User: An arginine on one of the target's helices faces a pair of acidic side chains on my minibinder. The target is a bacterial HTH cro/C1-type domain-containing protein.

Target sequence: MSEAGKKRPNPIDVHVGCRIRLRRTMSGMSQERLGDSLGITFQQIQKYERGTNRVGASRLQNIANILNVPVSFFFENSPGQDTSLIDLPQDDLQTFLSSPEGFRLNQEFVKIADPKVRHRIVEMVKAIAADQDEGPAEL

Starting binder, 76 residues: PLSRRERRRYRRRLRKVMESFDAFEEDYLEIRRRIEAEGGGAGEESLRRLEAIYEVIALAFIAAIEFLQRLLEEDQ

Predicted starting complex, target first:
Amino acid sequence: MSEAGKKRPNPIDVHVGCRIRLRRTMSGMSQERLGDSLGITFQQIQKYERGTNRVGASRLQNIANILNVPVSFFFENSPGQDTSLIDLPQDDLQTFLSSPEGFRLNQEFVKIADPKVRHRIVEMVKAIAADQDEGPAEL
Amino acid sequence: PLSRRERRRYRRRLRKVMESFDAFEEDYLEIRRRIEAEGGGAGEESLRRLEAIYEVIALAFIAAIEFLQRLLEEDQ
């Protein structure tokens, strides 16, 4: 707060930015491609996704259109927002991620730099969760 | 409230989490491109599975980022 150049993100802006990033990446889109679609630089997209630059309402609607989601997607599970509309999967995930166990798991997982190792861990977790340990061979 | 040492430590951790997420995203997008290039029905199934895996891990990164950001803000 004391430094004028320090742009401490508002929690809502951080959340919206994270949701934009989530949807963009799941769609297979780079920051540069999203920026091109909006007529702005990828550095602007980075700032939006990190919450250091607030997304105006009309810009957010354009992002929603490009990413093929309703604007409400970016506010799901927002801090200080009622989450009654998304109970089952988001409720369980949010509870776990907020727990000491969830936090510790995240701390350890981020230490794994090798993408092959990360992939294998995720495949093992999925197999355990699915009650079946086999996936399609072509995977 | 956080000491100066604790605040510096959490800022460093936040930076490392963000860097790890950036690396993970880059790897995911590369793998996705390879699957898309192969195409076909098997490619679509592989893509759906990859997206499901990515979402779980991405949400974990996001939760860590939001937690650390809030921790650093609340100590104001």
């Amino acid at each position: 707060m004391s430094e004028a150049g320090k742009k401490r993100p508002n929690p809502i802006d951080v959340h919206v930015g994270c949701r934009i990033r989530l949807r963009r990446t799941m769609s297979g889109m780079s920051q540069e491609r999203l920026g091109d679609s909006l007529g702005i630089t990828f550095q602007q997209i980075q700032k939006y996704e990190r919450g250091t630059n607030r997304v105006g309402a009309s810009r957010l609607q354009n992002i929603a259109n490009i990413l093929n989601v309703p604007v409400s997607f970016f506010f799901e599970n927002s801090p200080g927002q009622d989450t009654s509309l998304i109970d089952l999967p988001q409720d369980d995930l949010q509870t776990f991620l907020s727990s000491p166990e969830g936090f510790r798991l995240n701390q350890e997982f981020v230490k794994i730099a090798d993408p092959k190792v990360r992939h294998r861990i995720v495949e093992m977790v999925k197999a355990i969760a699915a009650d079946q340990d086999e996936g399609p061979a072509e995977l | 409230p956080l000491s100066r040492r604790e605040r510096r430590r959490y800022r460093r951790r936040l930076r490392k989490v963000m860097e790890s997420f950036d690396a993970f995203e880059e790897d995911y997008l590369e793998i996705r491109r390879r699957i898309e290039a192969e195409g076909g029905g098997a490619g679509e199934e592989s893509l759906r599975r990859l997206e499901a895996i990515y979402e779980v891990i991405a949400l974990a990164f996001i939760a860590a980022i939001e937690f650390l950001q809030r921790l650093l803000e609340e100590d104001q």

How do they fit together?

Model: That arginine is target R21, which forms salt bridges with binder D22 and E25. Binder Y28, R32 and Y54 gather around target T25 and M26, while the binder's second helix runs past target C18 and H15. Every structure and binding change here is computed, and none is confirmed by measurement. Edits always refer to the binder, and each mutant is compared with the template, the best design so far.

User: With R13Q and L59F, would the binder be expected to hold on more firmly?

Model: No, less firmly, so the template stays. Position 13 has no lasting contact either way. L59 only grazes target R19 and L22, whereas the larger F59 rests against L22. These contacts do not explain the predicted loss.

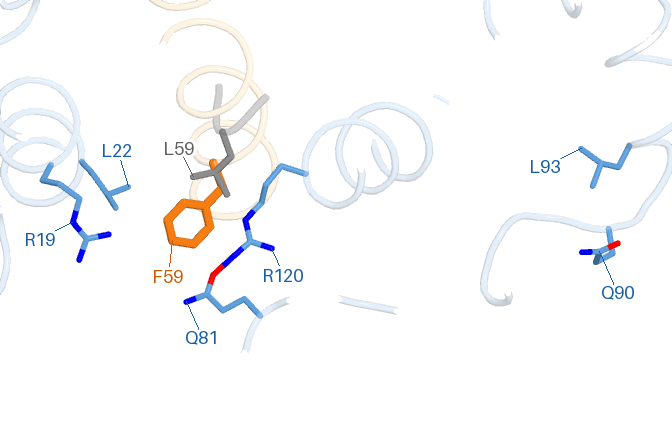
L59F near target R19 and L22, with the old side chain gray, the new one orange and target residues blue. Here and below, any dashes link polar atoms that lie close in one sampled model; the description keeps to bonds found in a majority of the models.

User: Do D22E, Y54Q and A58I undermine what the template does well?

Model: Yes, severely: no reliable bound structure is predicted, and they are dropped. In the template, D22 pairs with target R21 and R50, Y54 packs and hydrogen-bonds at target T25, and A58 skims target L22. A longer acid, a lost ring or added bulk could each disturb that fit.

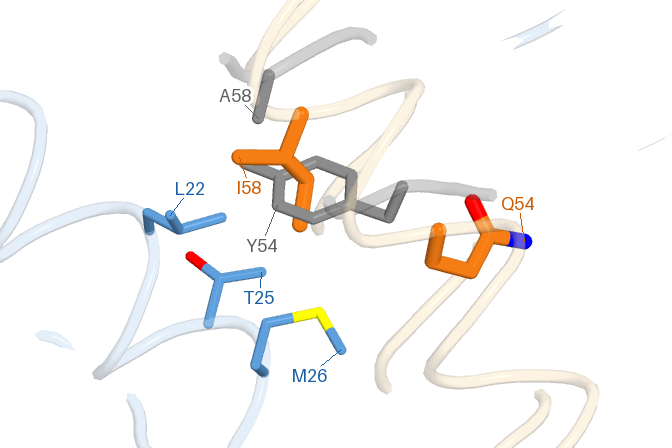
Y54Q and A58I beside target L22, T25 and M26.

User: Can I order A63R with L72Y without worrying about losing binding?

Model: No, predicted binding drops, so keep the template. Position 63 makes no steady contact, and Y72 gives up the light touch of L72 on target R8. The binder shifts and Y28 loses its hydrogen bond to the target T25 backbone, which may contribute.

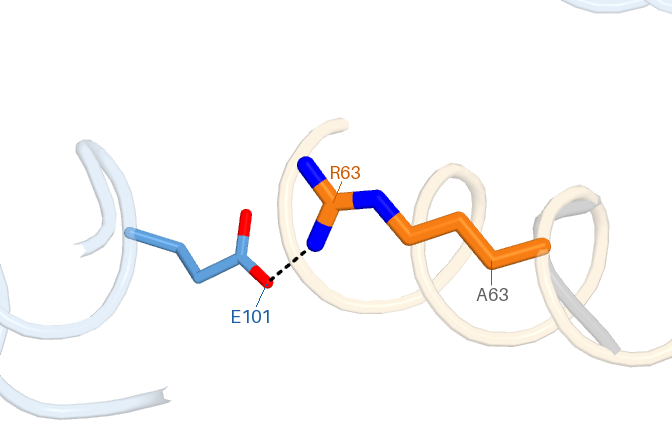
A63R near target E101, with the old binder overlaid on the new pose.

User: Which way do F67Y and E74Q move predicted affinity?

Model: Neither way, and the template stands. Although the binder shifts, both second-helix positions lack steady target contacts before and after, which probably explains why an added hydroxyl and a removed charge matter little.

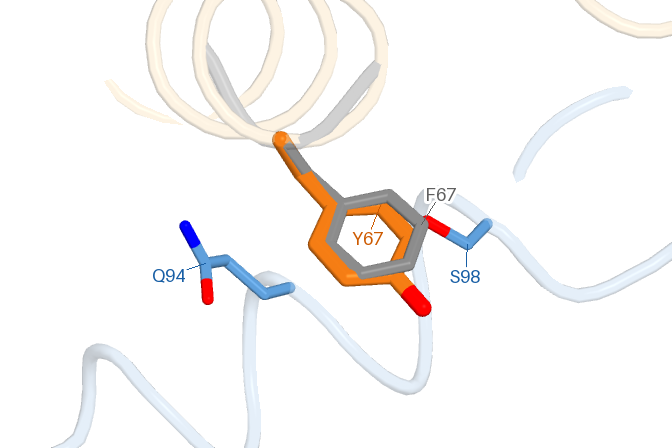
F67Y near target Q94 and S98, with the old binder overlaid on the new pose.

User: Do A60Q and E66D leave binding unchanged?

Model: Yes, roughly, in the prediction, so they are not adopted. Position 60 stays out of contact, and the shorter D66 still packs and hydrogen-bonds with target H15. Elsewhere, gains and losses may cancel: Y54 picks up target L22, for example, while Y28 loses its bond to the target T25 backbone.

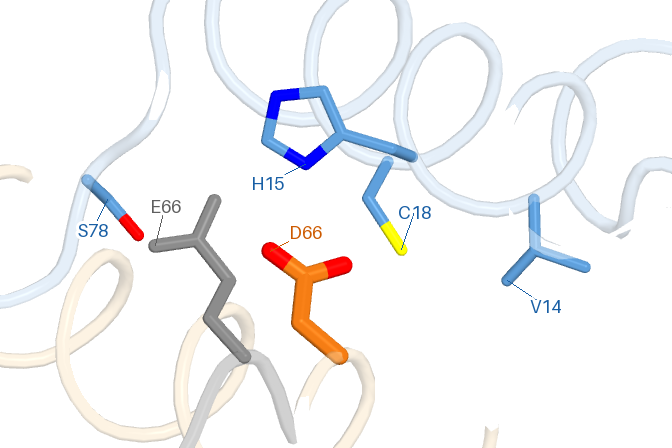
E66D beside target V14, H15 and C18.

User: Do M18F, Y28N and L59N sacrifice binding strength?

Model: Yes, predicted strength falls sharply, with no trustworthy pose, and the template remains. M18 ordinarily lies against target R50, Y28 grips target T25, and L59 brushes target R19 and L22. Asparagine lacks tyrosine's broad packing surface and is a poor helix former, though the edits cannot be judged separately.

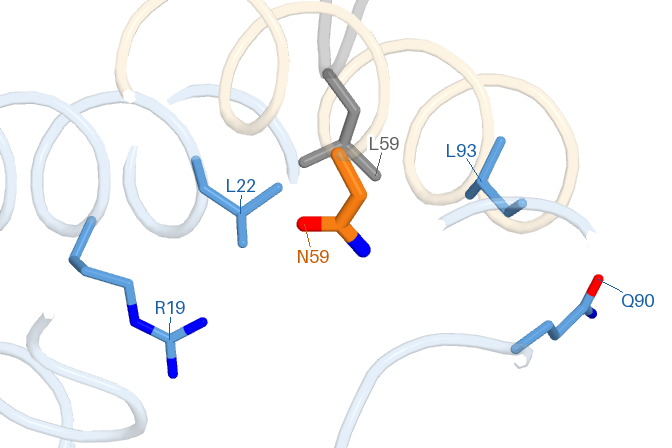
L59N near target R19 and L22.

User: Would R13K, R49K and L59P give a firmer predicted hold?

Model: No, a far weaker one, without a credible complex, so they are discarded. Both lysines preserve the charge at positions with no steady contact. Proline is the likelier culprit, since it would interrupt backbone hydrogen bonding in the second helix, where L59 faces target L22.

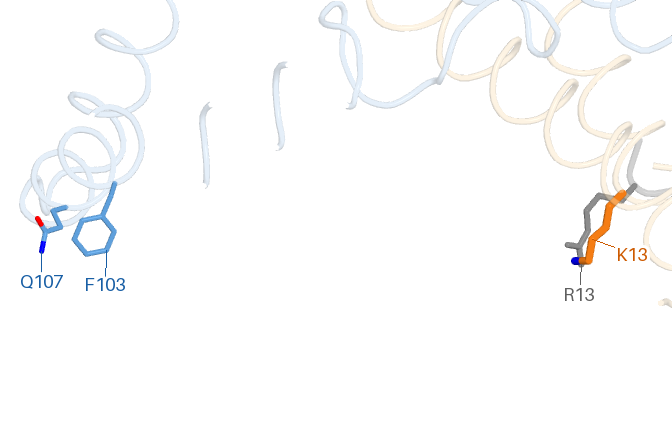
R13K near target F103 and Q107.

User: Do R11E, E25D and F67Y undercut the template?

Model: No, they build on it in the prediction, and this mutant becomes the template. The shorter D25 keeps the salt bridge to target R21 and the packing on T25 but releases target R24. E11 has no steady partner, and Y67 just reaches target S98.

As the binder shifts, L29, R32 and E51 gain packing on target T25, S27 and M26 respectively, while Y28 and Y54 lose hydrogen bonds to T25. The new seating may be the benefit, but no single edit can be credited.

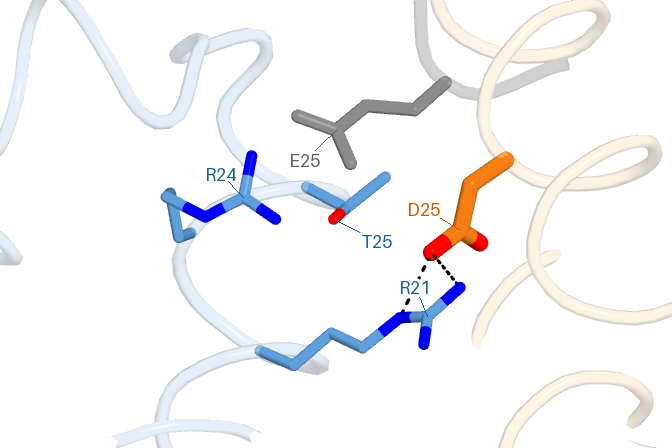
E25D beside target R21, R24 and T25.

User: Is it safe to order I31L with E55D?

Model: No, binding is expected to drop, so the template holds. Leucine branches differently from isoleucine, and position 31 loses its packing on target P115. D55 settles against target M26, which E55 only skims along with L22, but that apparently does not compensate.

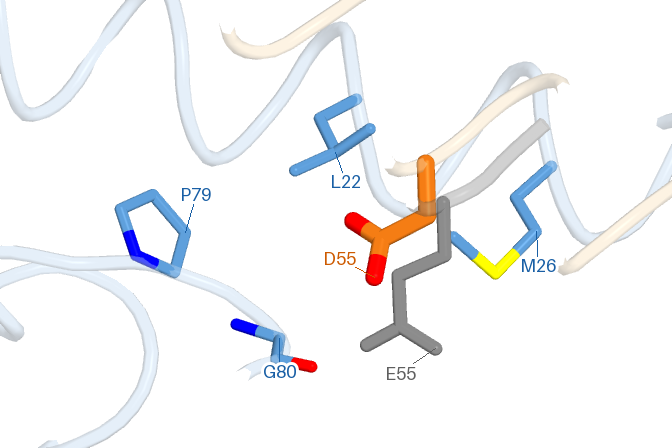
E55D near target L22 and M26.

User: Predict the direction in which R13Q, D27E and A52R shift affinity.

Model: Neither direction; predicted affinity is about level, and the template is unchanged. Q13 loses a hydrogen bond to the target S98 backbone. E27 gives up the salt bridge to target R118 and merely brushes P115, and R52 loses a faint contact with target K126. These outlying contacts seem dispensable.

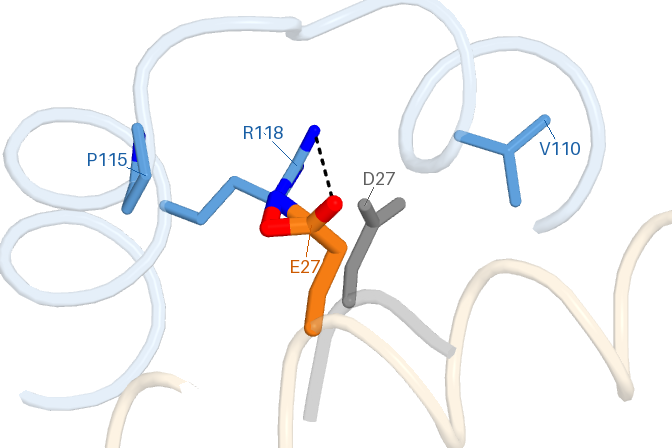
D27E near target V110, P115 and R118.

User: Does binding stay the same with D22Y, E55R and R70H?

Model: No, it falls steeply in the prediction, and they are set aside. Y22 lies against target R21 and R50 but has no charge to replace the salt bridges of D22, a plausible cause. R55 packs against target M26, and position 70 stays out of contact. Binder F21 also loses its backbone hydrogen bond to target R21.

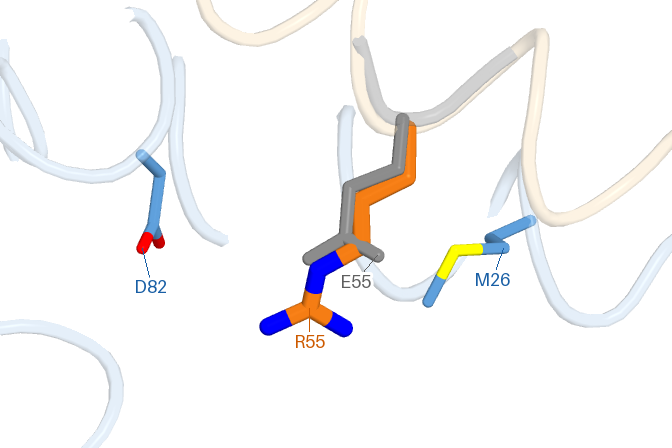
E55R near target M26 and D82, with the old binder overlaid on the new pose.

User: Do F21W and R70I cost binding strength?

Model: No, predicted strength improves, making this the new template. F21 packs on target R21, and the larger tryptophan ring spans both R21 and C18. Binder A58 and L59 close onto target L22, and R32 gains a hydrogen bond to the target S27 backbone. With no steady contact at position 70, the ring is the likelier contributor, though it is not tested alone.

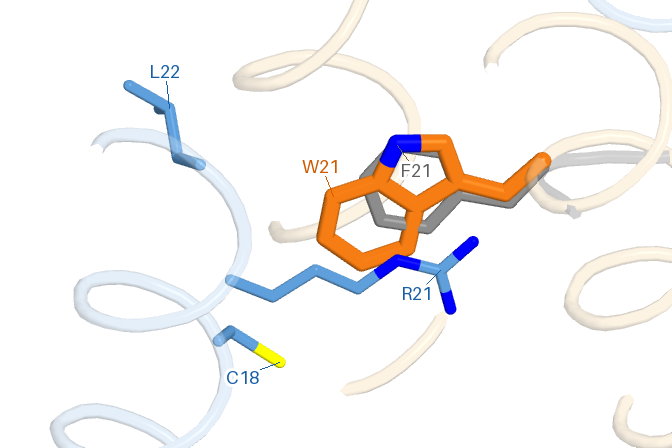
F21W beside target C18, R21 and L22, with the old binder overlaid on the new pose.

User: Would the binder grip more tightly with Y28L, R49N and L68T?

Model: No, much less tightly, by prediction, so the template stays. Y28 covers target T25 and M26 and hydrogen-bonds to the M26 backbone. Leucine, smaller and without a hydroxyl, hardly reaches T25. Positions 49 and 68 have no steady contacts, which points toward the lost tyrosine, although threonine could also weaken the helix.

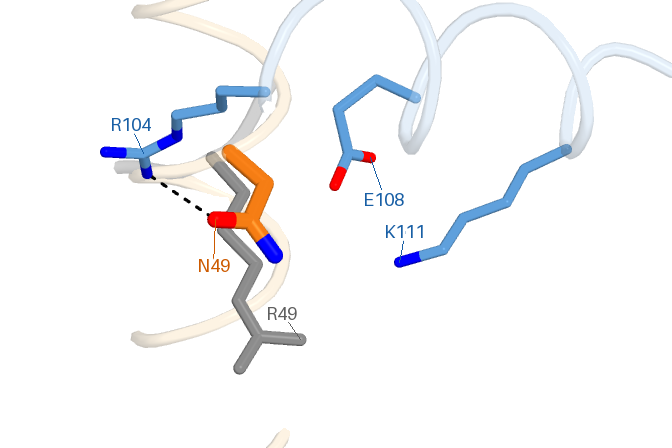
R49N near target R104, E108 and K111, with the old binder overlaid on the new pose.

User: Do L29K, I57F and I62L work against the template?

Model: Yes, heavily in the prediction, and none is kept. K29 abandons the packing of L29 on target T25 and G28, perhaps because a charged tip suits that patch poorly. F57 moves from target N106 to I128, and L62 keeps target C18 but trades L22 for R19. Any of these could contribute.

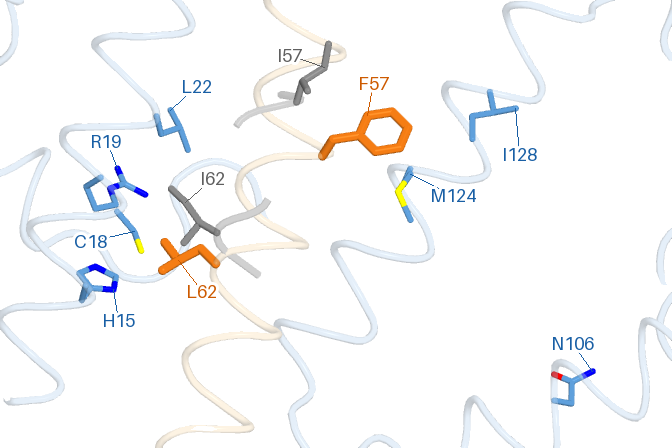
I62L and I57F with target C18, R19, L22, N106 and I128.

User: Can I order V17A, D25E and Q76E and expect binding to hold?

Model: No, a large drop is predicted, so stay with the template. Locally things look richer: E25 regains target R24 and hydrogen-bonds to target T25, E76 pairs with target R8, and position 17 remains out of contact. But the binder shifts, R32 loses target S27, and E51 leaves target M26. The new salt bridges may come at the expense of overall fit.

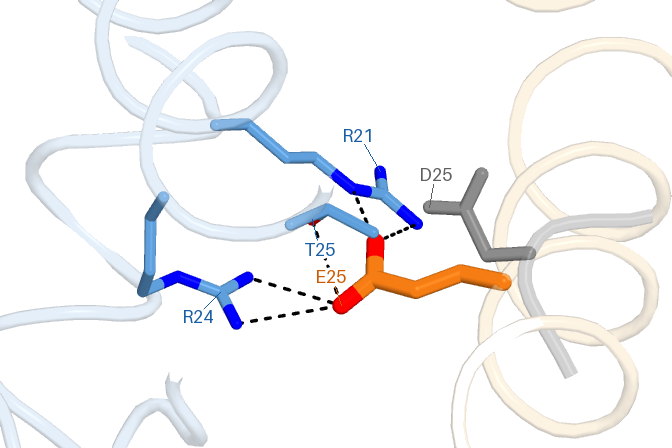
D25E beside target R21, R24 and T25.

User: Where do L50F and L59R take predicted affinity?

Model: It stays about where it is, as does the template. Position 50 has no steady contact. R59 exchanges packing on target L22 for glancing contacts with target R19, L22 and N77, so the leucine's packing appears inessential.

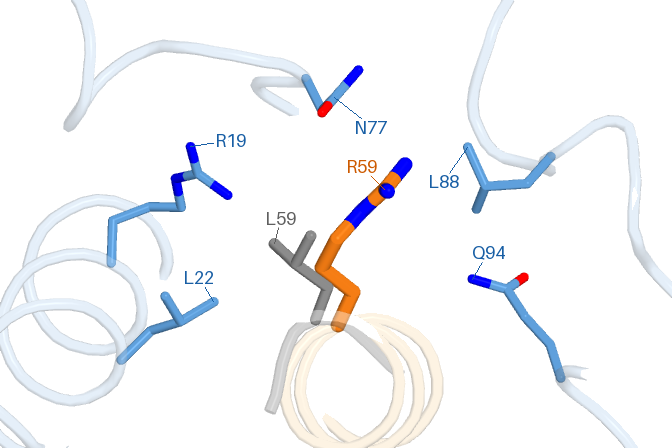
L59R near target R19, L22 and N77.

User: Is binding unaffected by F24K, D25E and L29R?

Model: No, predicted binding goes far down, and the mutant is dropped. R29 loses target T25 and G28 and sits near target R24, where like charges should repel. Position 24 makes no steady contact. E25 again adds bonds to target R24 and T25, and again binder R32 loses target S27.

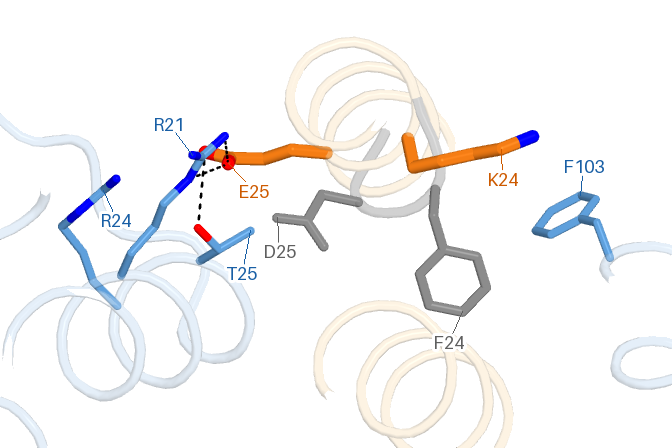
D25E and F24K near target R21, R24, T25 and F103.

User: Do R13M, R32P and A64G give up binding strength?

Model: Yes, a great deal in the prediction, so the template remains. R32 hydrogen-bonds to the backbone of target M26 and S27 and packs on S27 and G28; proline does none of this. Positions 13 and 64 have no steady contacts, but glycine, like proline, can destabilize a helix.

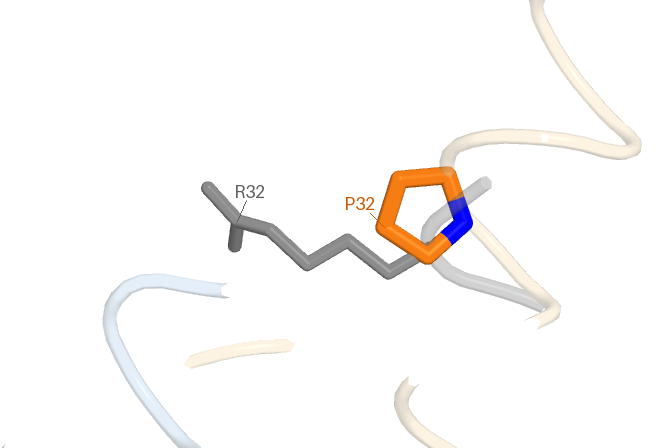
R32P, with the old binder overlaid on the new pose and no target residue close enough to draw.

User: Would L29M, A60Q and E66D make for a firmer hold?

Model: Yes, a firmer one is predicted, and this becomes the template. Flexible, nonpolar M29 keeps target T25 and G28, D66 keeps target H15 and P79, and Q60 loses target L97. Binder E55, Y67 and Q69 gain packing on target M26, I86 and V14 respectively, while A58 and L59 leave target L22. A60Q with E66D is neutral on the starting binder, which hints at L29M, but the background differs.

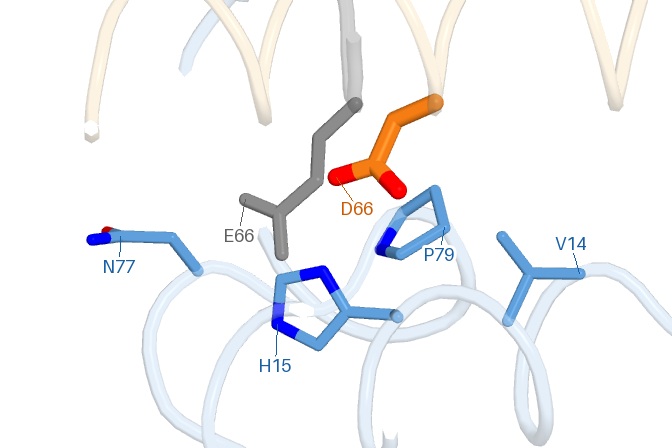
E66D near target V14, H15, N77 and P79.

User: Which design is best overall?

Model: That one, which is predicted to bind far better than the start. It carries R11E, F21W, E25D, L29M, A60Q, E66D, F67Y and R70I.

Final sequence: PLSRRERRRYERRLRKVMESWDAFDEDYMEIRRRIEAEGGGAGEESLRRLEAIYEVIALQFIAAIDYLQILLEEDQ

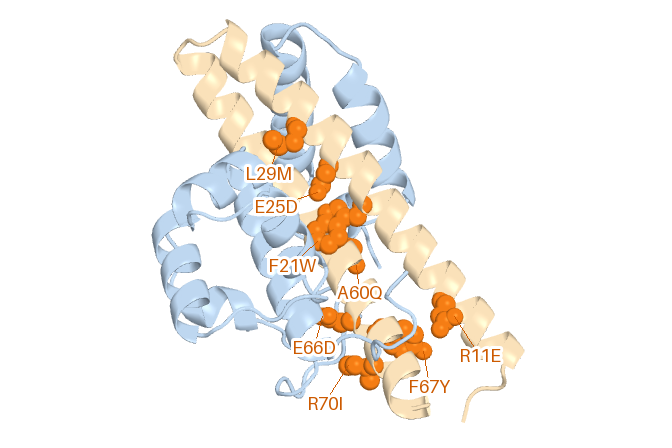
The final complex, with the target pale blue, the binder pale orange and side chains that differ from the start as orange spheres.

User: What does this target want from a binder?

Model: The predictions favor acids at binder positions 22 and 25, preferably aspartates, to pair with target R21, and a large ring at 21 spanning target R21 and C18. Around target T25 to G28, they favor tyrosines at 28 and 54, a nonpolar chain at 29, and arginine at 32 to bond with the backbone. Along the second helix, isoleucine at 62 covers target C18 and L22, and either acid at 66 serves target H15. In the final model, E11 also pairs with target R8, and I70 rests on target P79.

They disfavor positive charge at 29, a smaller side chain at 28, loss of the acid at 22, and proline within the helices. These preferences are inferred from combined edits, and extra salt bridges alone do not ensure stronger predicted binding.